User: How can a binder cover a patch of greasy side chains while satisfying the polar backbone that runs among them? The target is the chemotaxis protein CheW from Bacillaceae, and the binder is a nanobody.

Target sequence: MSNNLEKLIVFTSGEQQYGLPLSQLLSIERVKNIATVPNTPAVIEGVILVRGELIAVVDMKNVFEQIKTEDSIHTRLLVCKWEDKSVALLVEEASDIVQVEGDAFQDLQEQSIDRSFSKQLVQMGDRFVTMVDLKAFIAFLETECLAS

Starting nanobody: EVQLVESGGGVVQPGGSLRLSCAASGFSFSTMVMYWYRQAAGIERELIASIISSWLTNYVDSVKGRFTISRDNSENTMYLQMNSLRAEDTGLYYCAADHQAPGEKPRLYWGQGTLVTVSS

The two are predicted to dock like this:
């Protein structure tokens, strides 16, 4: 029962590596044709059209560091979905798809939690991967748009 | 051709509520970013709310917490629920749509507007 392996997509923004369950990833897209939307929080880069649906693009470096992601040959859009809500994460690089054991997840201590959507780590050899809780991240986006 | 038609405007007392509708035709509704604008007398038309999908919405500060934008792609309709209305909310309300066609510059389509009057 507790021997399940979890597959993660690992991505880079800034000097940090982040992960989310592969089951929440719909596709990885090249960055192009992002259209701006007026009066959105700075973390919202704009929208893209993917298979007939408009999906908001969120700049993950801007979310974590308040610095815009610079476009490069490595930048990617991670199109993610939780329930009926889709979002595209603009990241500096989509690094790896990895498989980890359920006991590799470690909860952060309350005083170490910086963001409501980043409460767990996975240690993978000499690197740590910060997990993005997509449900909580979507709630953060709803709150950020309401607050700004 | 995209056509946008607003409805639901009227006269309401301060503190009251109205629900505006915007019916769209001519394009796939799911490919459009939808907006509500308003125009008070003597002032430029201003963006007040936008919706990208069924869940990601944005508002200007003056309406946050009082107005809710939503859309129903199956009915090709956008809504603006306006609660706790104030005299300064009086104006002509427009829906607008930004059609994202491949290889074309964005083109903003406008409705004709519906009048909201908040007065005692």
């Amino acid at each position: 029962m507790s021997n399940n392996l979890e597959k993660l997509i690992v991505f880079t923004s800034g000097e940090q590596q982040y992960g989310l369950p592969l089951s929440q990833l719909l596709s990885i897209e090249r960055v192009k044709n992002i259209a701006t939307v007026p009066n959105t929080p700075a973390v919202i880069e704009g929208v893209i059209l993917v298979r007939g649906e408009l999906i908001a693009v969120v700049d993950m470096k801007n979310v974590f560091e308040q610095i815009k992601t610079e476009d490069s040959i490595h930048t990617r859009l991670l199109v993610c979905k939780w329930e009926d809500k889709s979002v595209a994460l603009l990241v500096e690089e989509a690094s790896d798809i990895v498989q980890v054991e359920g006991d590799a997840f470690q909860d952060l201590q309350e005083q170490s939690i910086d963001r409501s959507f980043s409460k767990q780590l996975v240690q993978m050899g000499d690197r740590f991967v910060t997990m993005v809780d997509l449900k909580a991240f979507i709630a953060f986006l709803e709150t950020e748009c309401l607050a700004s | 051709e995209v056509q946008l038609v607003e409805s639901g405007g009227g006269v309401v007392q301060p503190g009251g509520s109205l629900r505006l509708s915007c019916a769209a035709s001519g394009f796939s509704f799911s490919t459009m970013v939808m907006y509500w604008y308003r125009q008070a007398a003597g002032i430029e038309r201003e963006l007040i709310a936008s919706i990208i999908s069924s869940w990601l919405t944005n508002y200007v500060d003056s309406v946050k917490g009082r107005f809710t934008i939503s859309r129903d792609n199956s009915e090709n309709t956008m809504y603006l629920q306006m609660n706790s209305l104030r005299a300064e909310d009086t104006g002509l309300y427009y829906c607008a749509a930004d059609h994202q066609a491949p290889g074309e510059k964005p083109r903003l389509y406008w409705g004709q507007g519906t009048l909201v009057t908040v007065s005692s």

Advisor: It has to match their shape and replace the hydrogen bonds that buried backbone loses to water, here across strands, loops and a helix. Every structure and binding change discussed is a computed prediction rather than a measurement. Residues are numbered sequentially along each chain, not by an antibody scheme.

User: What does V33G do in the binder's CDR1 loop?

Advisor: Predicted affinity is lower than for the start. Binder Val33 rests against target Val37, Val47 and Leu54. Glycine has no side chain to cover that hydrophobic cluster, a likely cause, although this candidate cannot be placed reliably on the target.

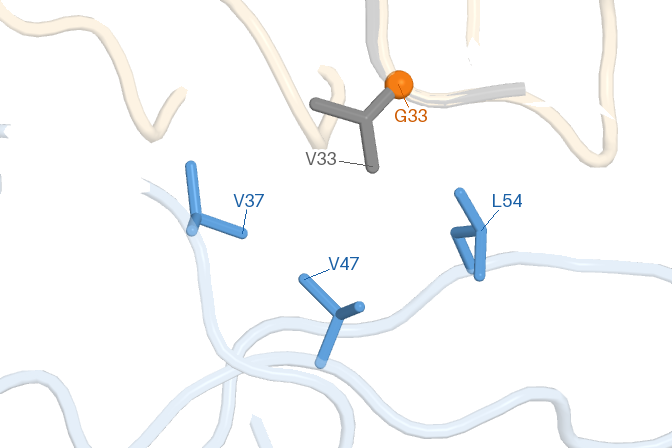
V33G is overlaid on the earlier pose near target Val37, Val47 and Leu54, with old side chains gray, new ones orange and target residues blue. These views use one predicted model apiece and draw its polar contacts as dashes; a bond that most other predictions lack is treated as absent in the text.

User: And W55M, in CDR2?

Advisor: That brings a large predicted loss. Binder Trp55 lies against target Lys85, Ile138, Leu141 and Glu142 and hydrogen-bonds to the Ser86 backbone. The candidate has no dependable pose, but methionine presumably cannot replace the broad ring that spans strand and helix.

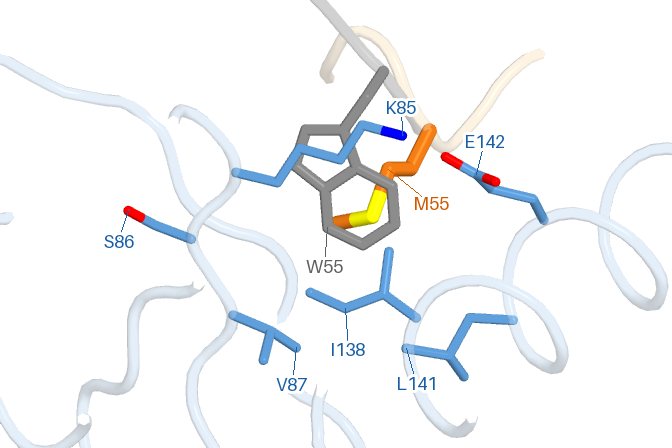
W55M is shown with target Lys85, Ser86, Ile138, Leu141 and Glu142.

User: What about V33I?

Advisor: Predicted affinity is much higher, and this candidate becomes the running best. Binder Ile33 meets the same target residues, Val37, Val47 and Leu54, so its extra carbon may simply fill the space better. Nearby, binder Ile52 trades target Val37 and Val47 for Thr40, binder Leu56 reaches target Glu142, and binder Ser30 loses its hydrogen bond to target Gly52.

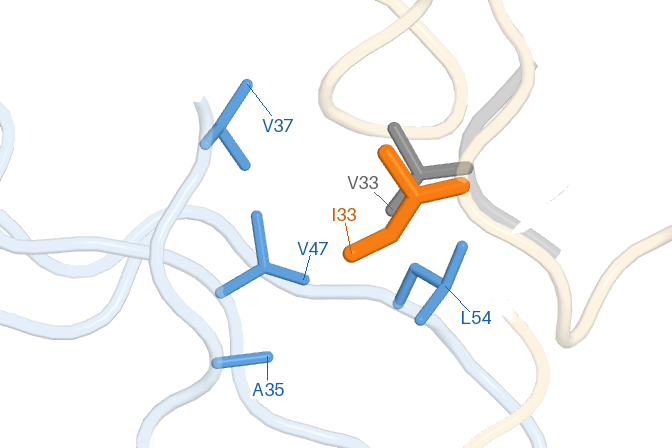
V33I is shown with target Ala35, Val37, Val47 and Leu54.

User: With Ile33 in place, how does W55M fare?

Advisor: It is computed to be strongly unfavorable. Binder Trp55 has the same partners as before, and methionine again leaves the binding mode uncertain. The improvement at position 33 apparently cannot make up for the ring.

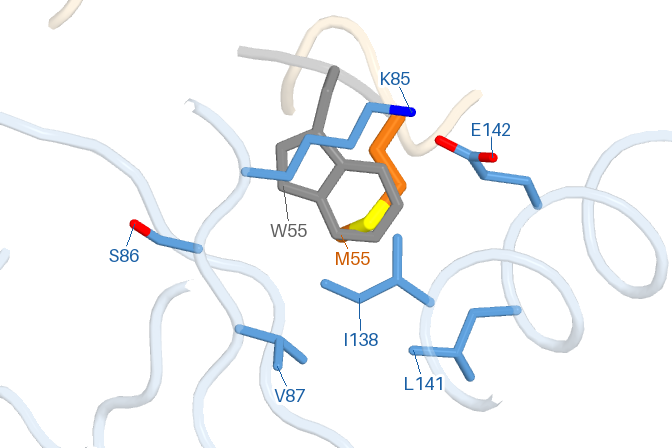
W55M appears beside target Lys85, Ser86, Ile138, Leu141 and Glu142.

User: What happens next door with L56W?

Advisor: Predicted affinity is far lower. Binder Leu56 touches target Leu141, Glu142 and Cys145. Tryptophan gives up Glu142 and extends to target Ile44, Ala56, Val58 and Val87, while binder Trp55 and Asn58 lose their hydrogen bonds to target backbone. The added bulk may unseat its neighbors.

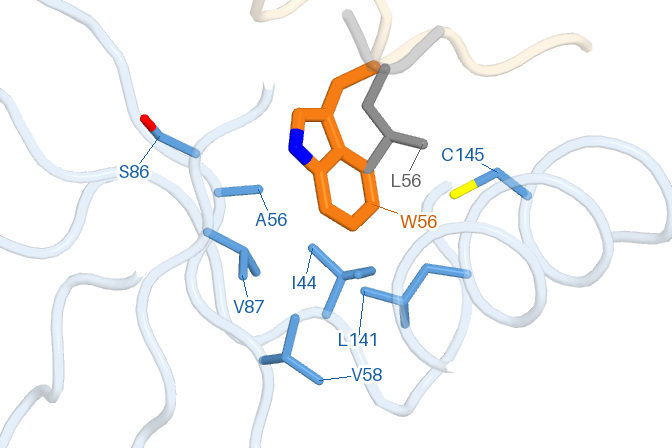
L56W is shown among target Ile44, Ala56, Val58, Val87, Leu141 and Cys145.

User: And S54F, also in CDR2?

Advisor: The substitution gives a predicted loss. Binder Ser54 only grazes target Glu53, Leu54 and Asp84, and phenylalanine merely brushes the first two. The ring finds no real packing, though the contacts do not explain the penalty.

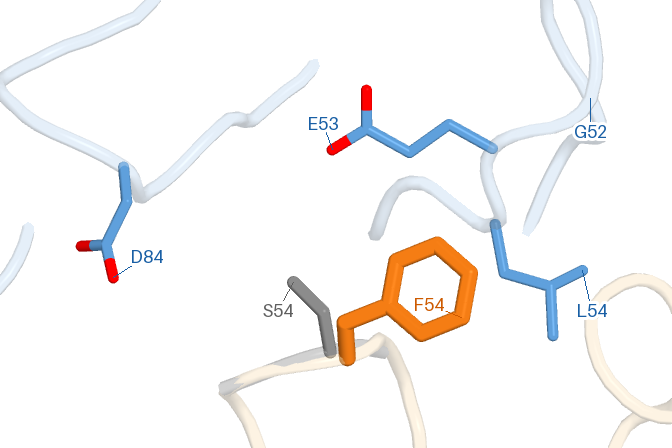
S54F is shown near target Glu53, Leu54 and Asp84.

User: How does S54R compare with the running best?

Advisor: Its predicted affinity is lower too. Where serine hardly made contact, binder Arg54 leans on target Glu53 and forms a salt bridge with it. Exposed ion pairs often barely repay the cost of shedding water, and both substitutions suggest that this position prefers a small residue.

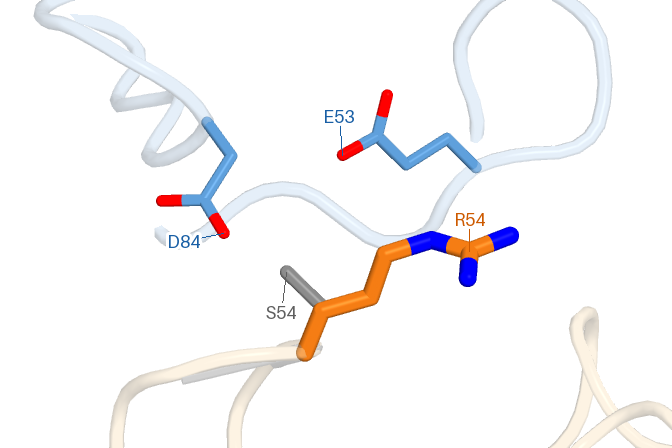
S54R is shown with target Glu53 and Asp84.

User: What about Y35W in CDR1 together with L56I?

Advisor: The pair produces a large predicted loss. Binder Trp35 retains tyrosine's contact with target Pro38, but binder Leu47 loses its own. Binder Ile56 keeps target Cys145 while leaving Leu141 and Glu142. Poorer coverage of the helix may matter, but neither substitution can be blamed alone.

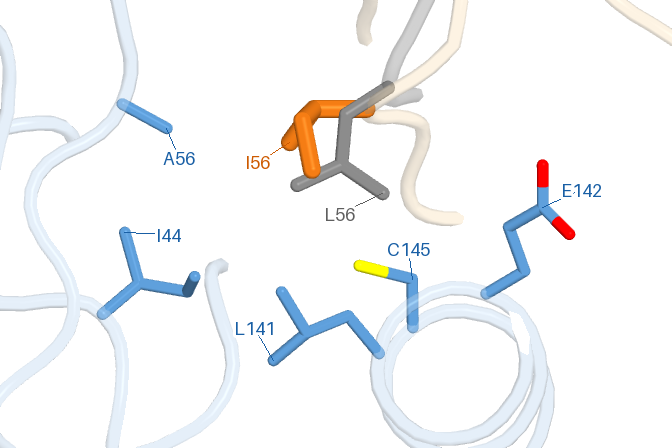
L56I is shown with target Leu141, Glu142 and Cys145.

User: What does W55Y do?

Advisor: Predicted affinity is much lower. Binder Tyr55 preserves the hydrogen bond to target Ser86 and the packing with Lys85, Ile138 and Glu142, but misses Leu141. Binder Lys64 also loses contacts at target Leu146 and Ala147. Taken with methionine, this suggests that tryptophan's full size and shape matter.

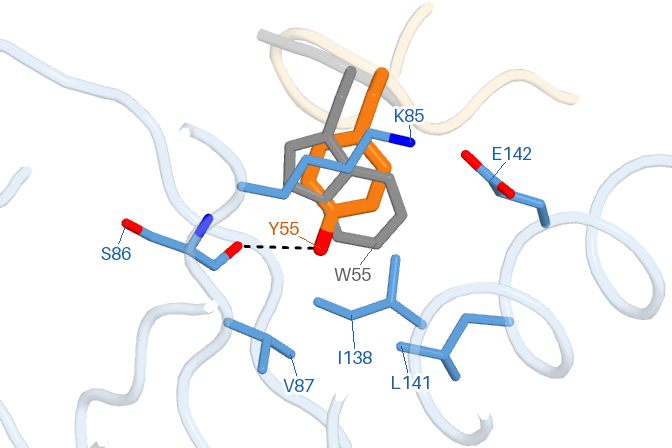
W55Y appears with target Lys85, Ser86, Ile138, Leu141 and Glu142.

User: And S30K, in CDR1?

Advisor: Predicted affinity is about the same, so the running best keeps Ser30. Either residue only skims target Gly52 and Leu54, probably leaving lysine's charge in water. Elsewhere, binder Gln100 picks up target Ala35, and binder Ile52 leaves target Thr40.

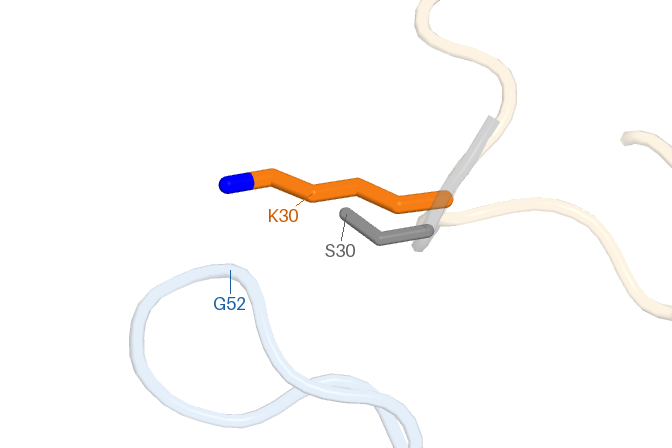
S30K is shown beside target Gly52.

User: What about P106W, in CDR3?

Advisor: There is a predicted gain, and Trp106 joins Ile33 in the running best. Binder Pro106 has no lasting contact, whereas tryptophan settles against target Ala35, Ile48 and Leu49 and hydrogen-bonds to the Asn33 backbone. Covering that nonpolar patch plausibly outweighs the packing lost elsewhere, including that of binder Ile33 with target Val37 and binder Tyr35 with target Pro38.

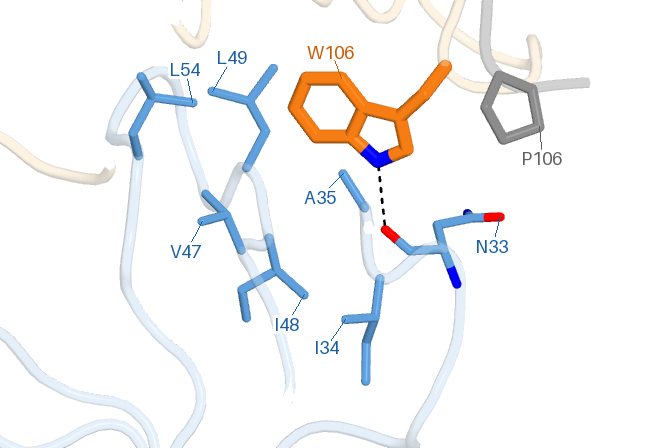
P106W is shown near target Asn33, Ala35, Ile48 and Leu49, with the old binder overlaid on the new pose.

User: How does S53D in CDR2 fare?

Advisor: It is computed to be unfavorable. Binder Ser53 lightly touches target Leu54 and Ala56, while aspartate finds no steady partner, and binder Trp55 loses its hydrogen bond and packing with target Ser86. A charge beside this nonpolar surface may disturb the loop.

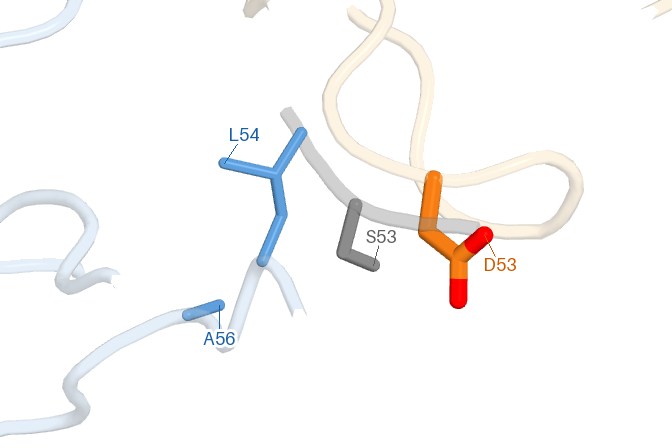
S53D is shown with target Leu54 and Ala56.

User: And Y59M, farther along CDR2?

Advisor: Predicted affinity is essentially unchanged, and the substitution is not kept. Binder Tyr59 rests on target Leu146, while methionine just brushes Cys145 and Ser148. The ring's packing therefore seems to contribute little.

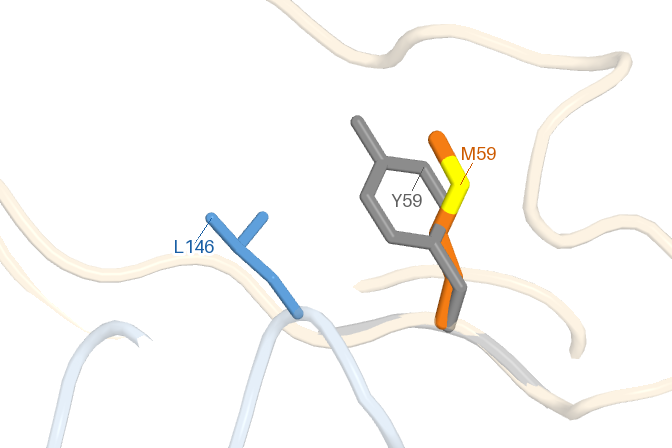
Y59M is shown beside target Leu146.

User: What happens with L56D and Y59F together?

Advisor: They give a large predicted loss. Binder Leu56 normally meets target Leu141, Glu142 and Cys145, and binder Tyr59 meets target Leu146, but this candidate has no trustworthy pose for comparison. Aspartate is the likelier culprit, since it would put a negative charge by nonpolar residues and a glutamate, though its effect is not isolated.

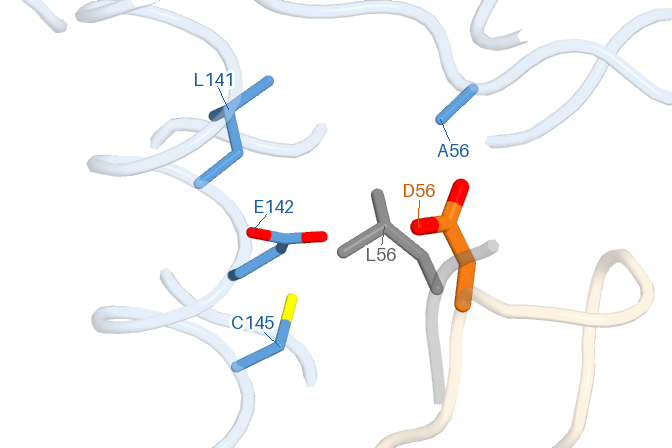
L56D is overlaid on the earlier pose near target Ala56, Leu141, Glu142 and Cys145.

User: What does W106F do?

Advisor: Predicted affinity is far lower. Binder Phe106 still reaches target Ala35, but loses Ile48, Leu49 and the hydrogen bond to Asn33. Binder Tyr35 also parts from target Val37. Phenylalanine is smaller than tryptophan and has no ring NH, and either difference could contribute.

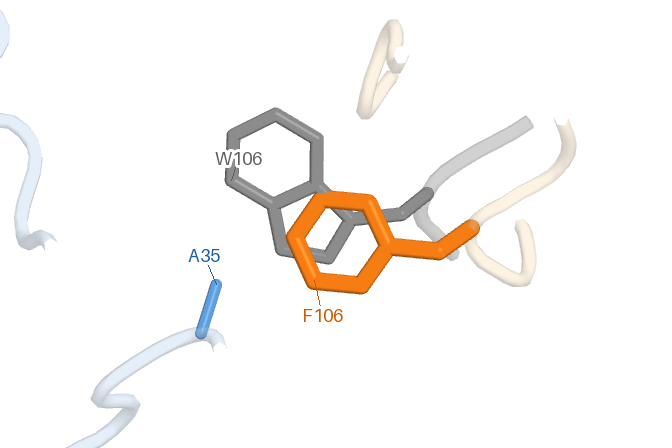
W106F is shown beside target Ala35, with the old binder overlaid on the new pose.

User: And Y59R combined with W106Y?

Advisor: That candidate is computed to be strongly unfavorable. Binder Arg59 maintains the contact with target Leu146, but Tyr106 holds none of tryptophan's partners, and CDR1 packing rearranges. The contacts point toward position 106, as the phenylalanine result does, although arginine may share responsibility.

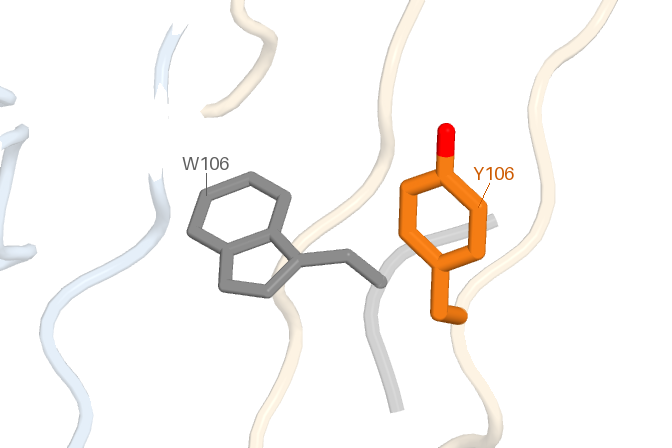
W106Y is shown with the old binder overlaid on the new pose and no target residue near enough to draw.

User: What about T57V, in CDR2?

Advisor: Predicted affinity stays about level, so Thr57 remains. Threonine grazes target Cys145 and Leu146, while valine lies against Leu146 and Ser148 and makes a backbone-to-backbone hydrogen bond with Leu146. These sit at the target's chain end, where flexibility may make extra contacts worth little.

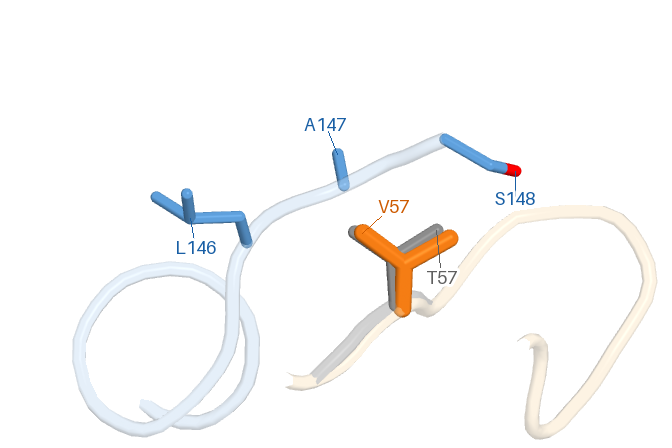
T57V is shown with target Leu146, Ala147 and Ser148.

User: How does I33V fare together with D98W in CDR3?

Advisor: Predicted affinity is higher, making this the running best. Binder Asp98 has no stable contact, but Trp98 covers target Val37 and Pro38 and hydrogen-bonds to the Thr36 backbone. Binder Val33 touches target Val37, where Ile33 met Val47 and Leu54.

The pose also shifts: binder Ser30 engages target Gly52, Glu53 and Leu54, while binder Thr31 leaves target Leu49 and Gly52. The new ring plausibly helps, and valine may make room for it, but the credit belongs to the pair.

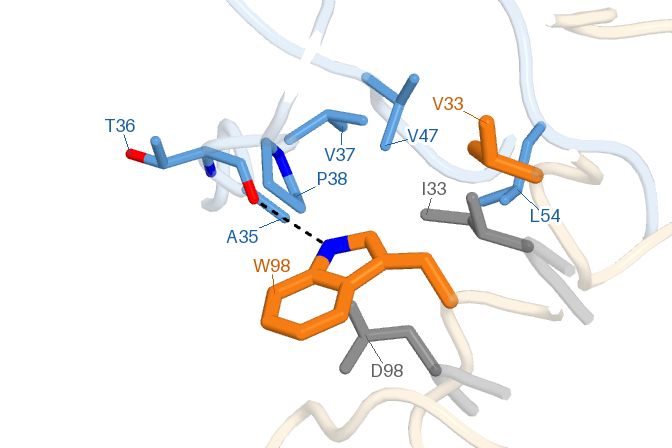
I33V and D98W are shown with target Thr36, Val37, Pro38, Val47 and Leu54.

User: Which candidate is best overall?

Advisor: That one, which differs from the start by D98W and P106W, with position 33 back at valine. Its predicted affinity is far higher than the start's, and its interface is modelled with confidence.

Final nanobody: EVQLVESGGGVVQPGGSLRLSCAASGFSFSTMVMYWYRQAAGIERELIASIISSWLTNYVDSVKGRFTISRDNSENTMYLQMNSLRAEDTGLYYCAAWHQAPGEKWRLYWGQGTLVTVSS

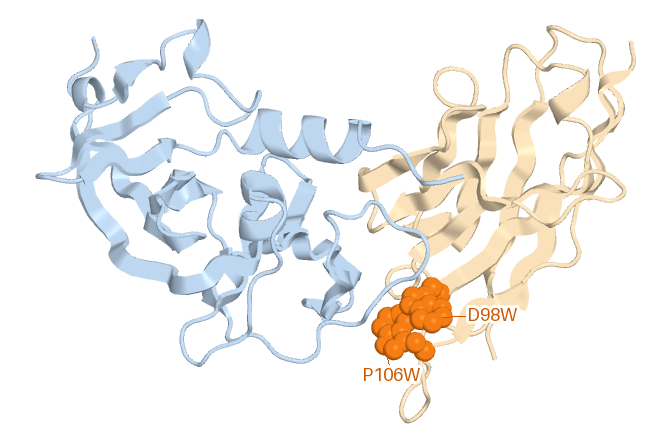
The final complex shows the target in pale blue and the binder in pale orange, with the D98W and P106W side chains as orange spheres.

User: So what does this target want from a binder?

Advisor: The predictions favor well-fitted hydrophobic side chains accompanied by hydrogen bonds to target backbone. In CDR2, that means tryptophan at 55, bridging the target's Lys85 and Ser86 to its helix, and leucine at 56 against target Leu141 and Glu142.

In CDR3, they favor tryptophan at 106, which meets target Ala35 and Leu54 in the final pose, and tryptophan at 98 over target Val37 and Pro38, though the latter is seen only alongside binder Val33. Position 33 suits a branched aliphatic residue: isoleucine does better in the starting context, while valine serves in the best candidate.

The predictions disfavor smaller replacements for binder Trp55 or Trp106, even aromatic ones, as well as glycine at 33, aspartate at 53, bulky residues at 54 and tryptophan at 56. Binder positions 30, 57 and 59 tolerate the single substitutions tried, without benefit. Added bulk looks most promising where a side chain with no partner can reach a nonpolar patch without dislodging Trp55.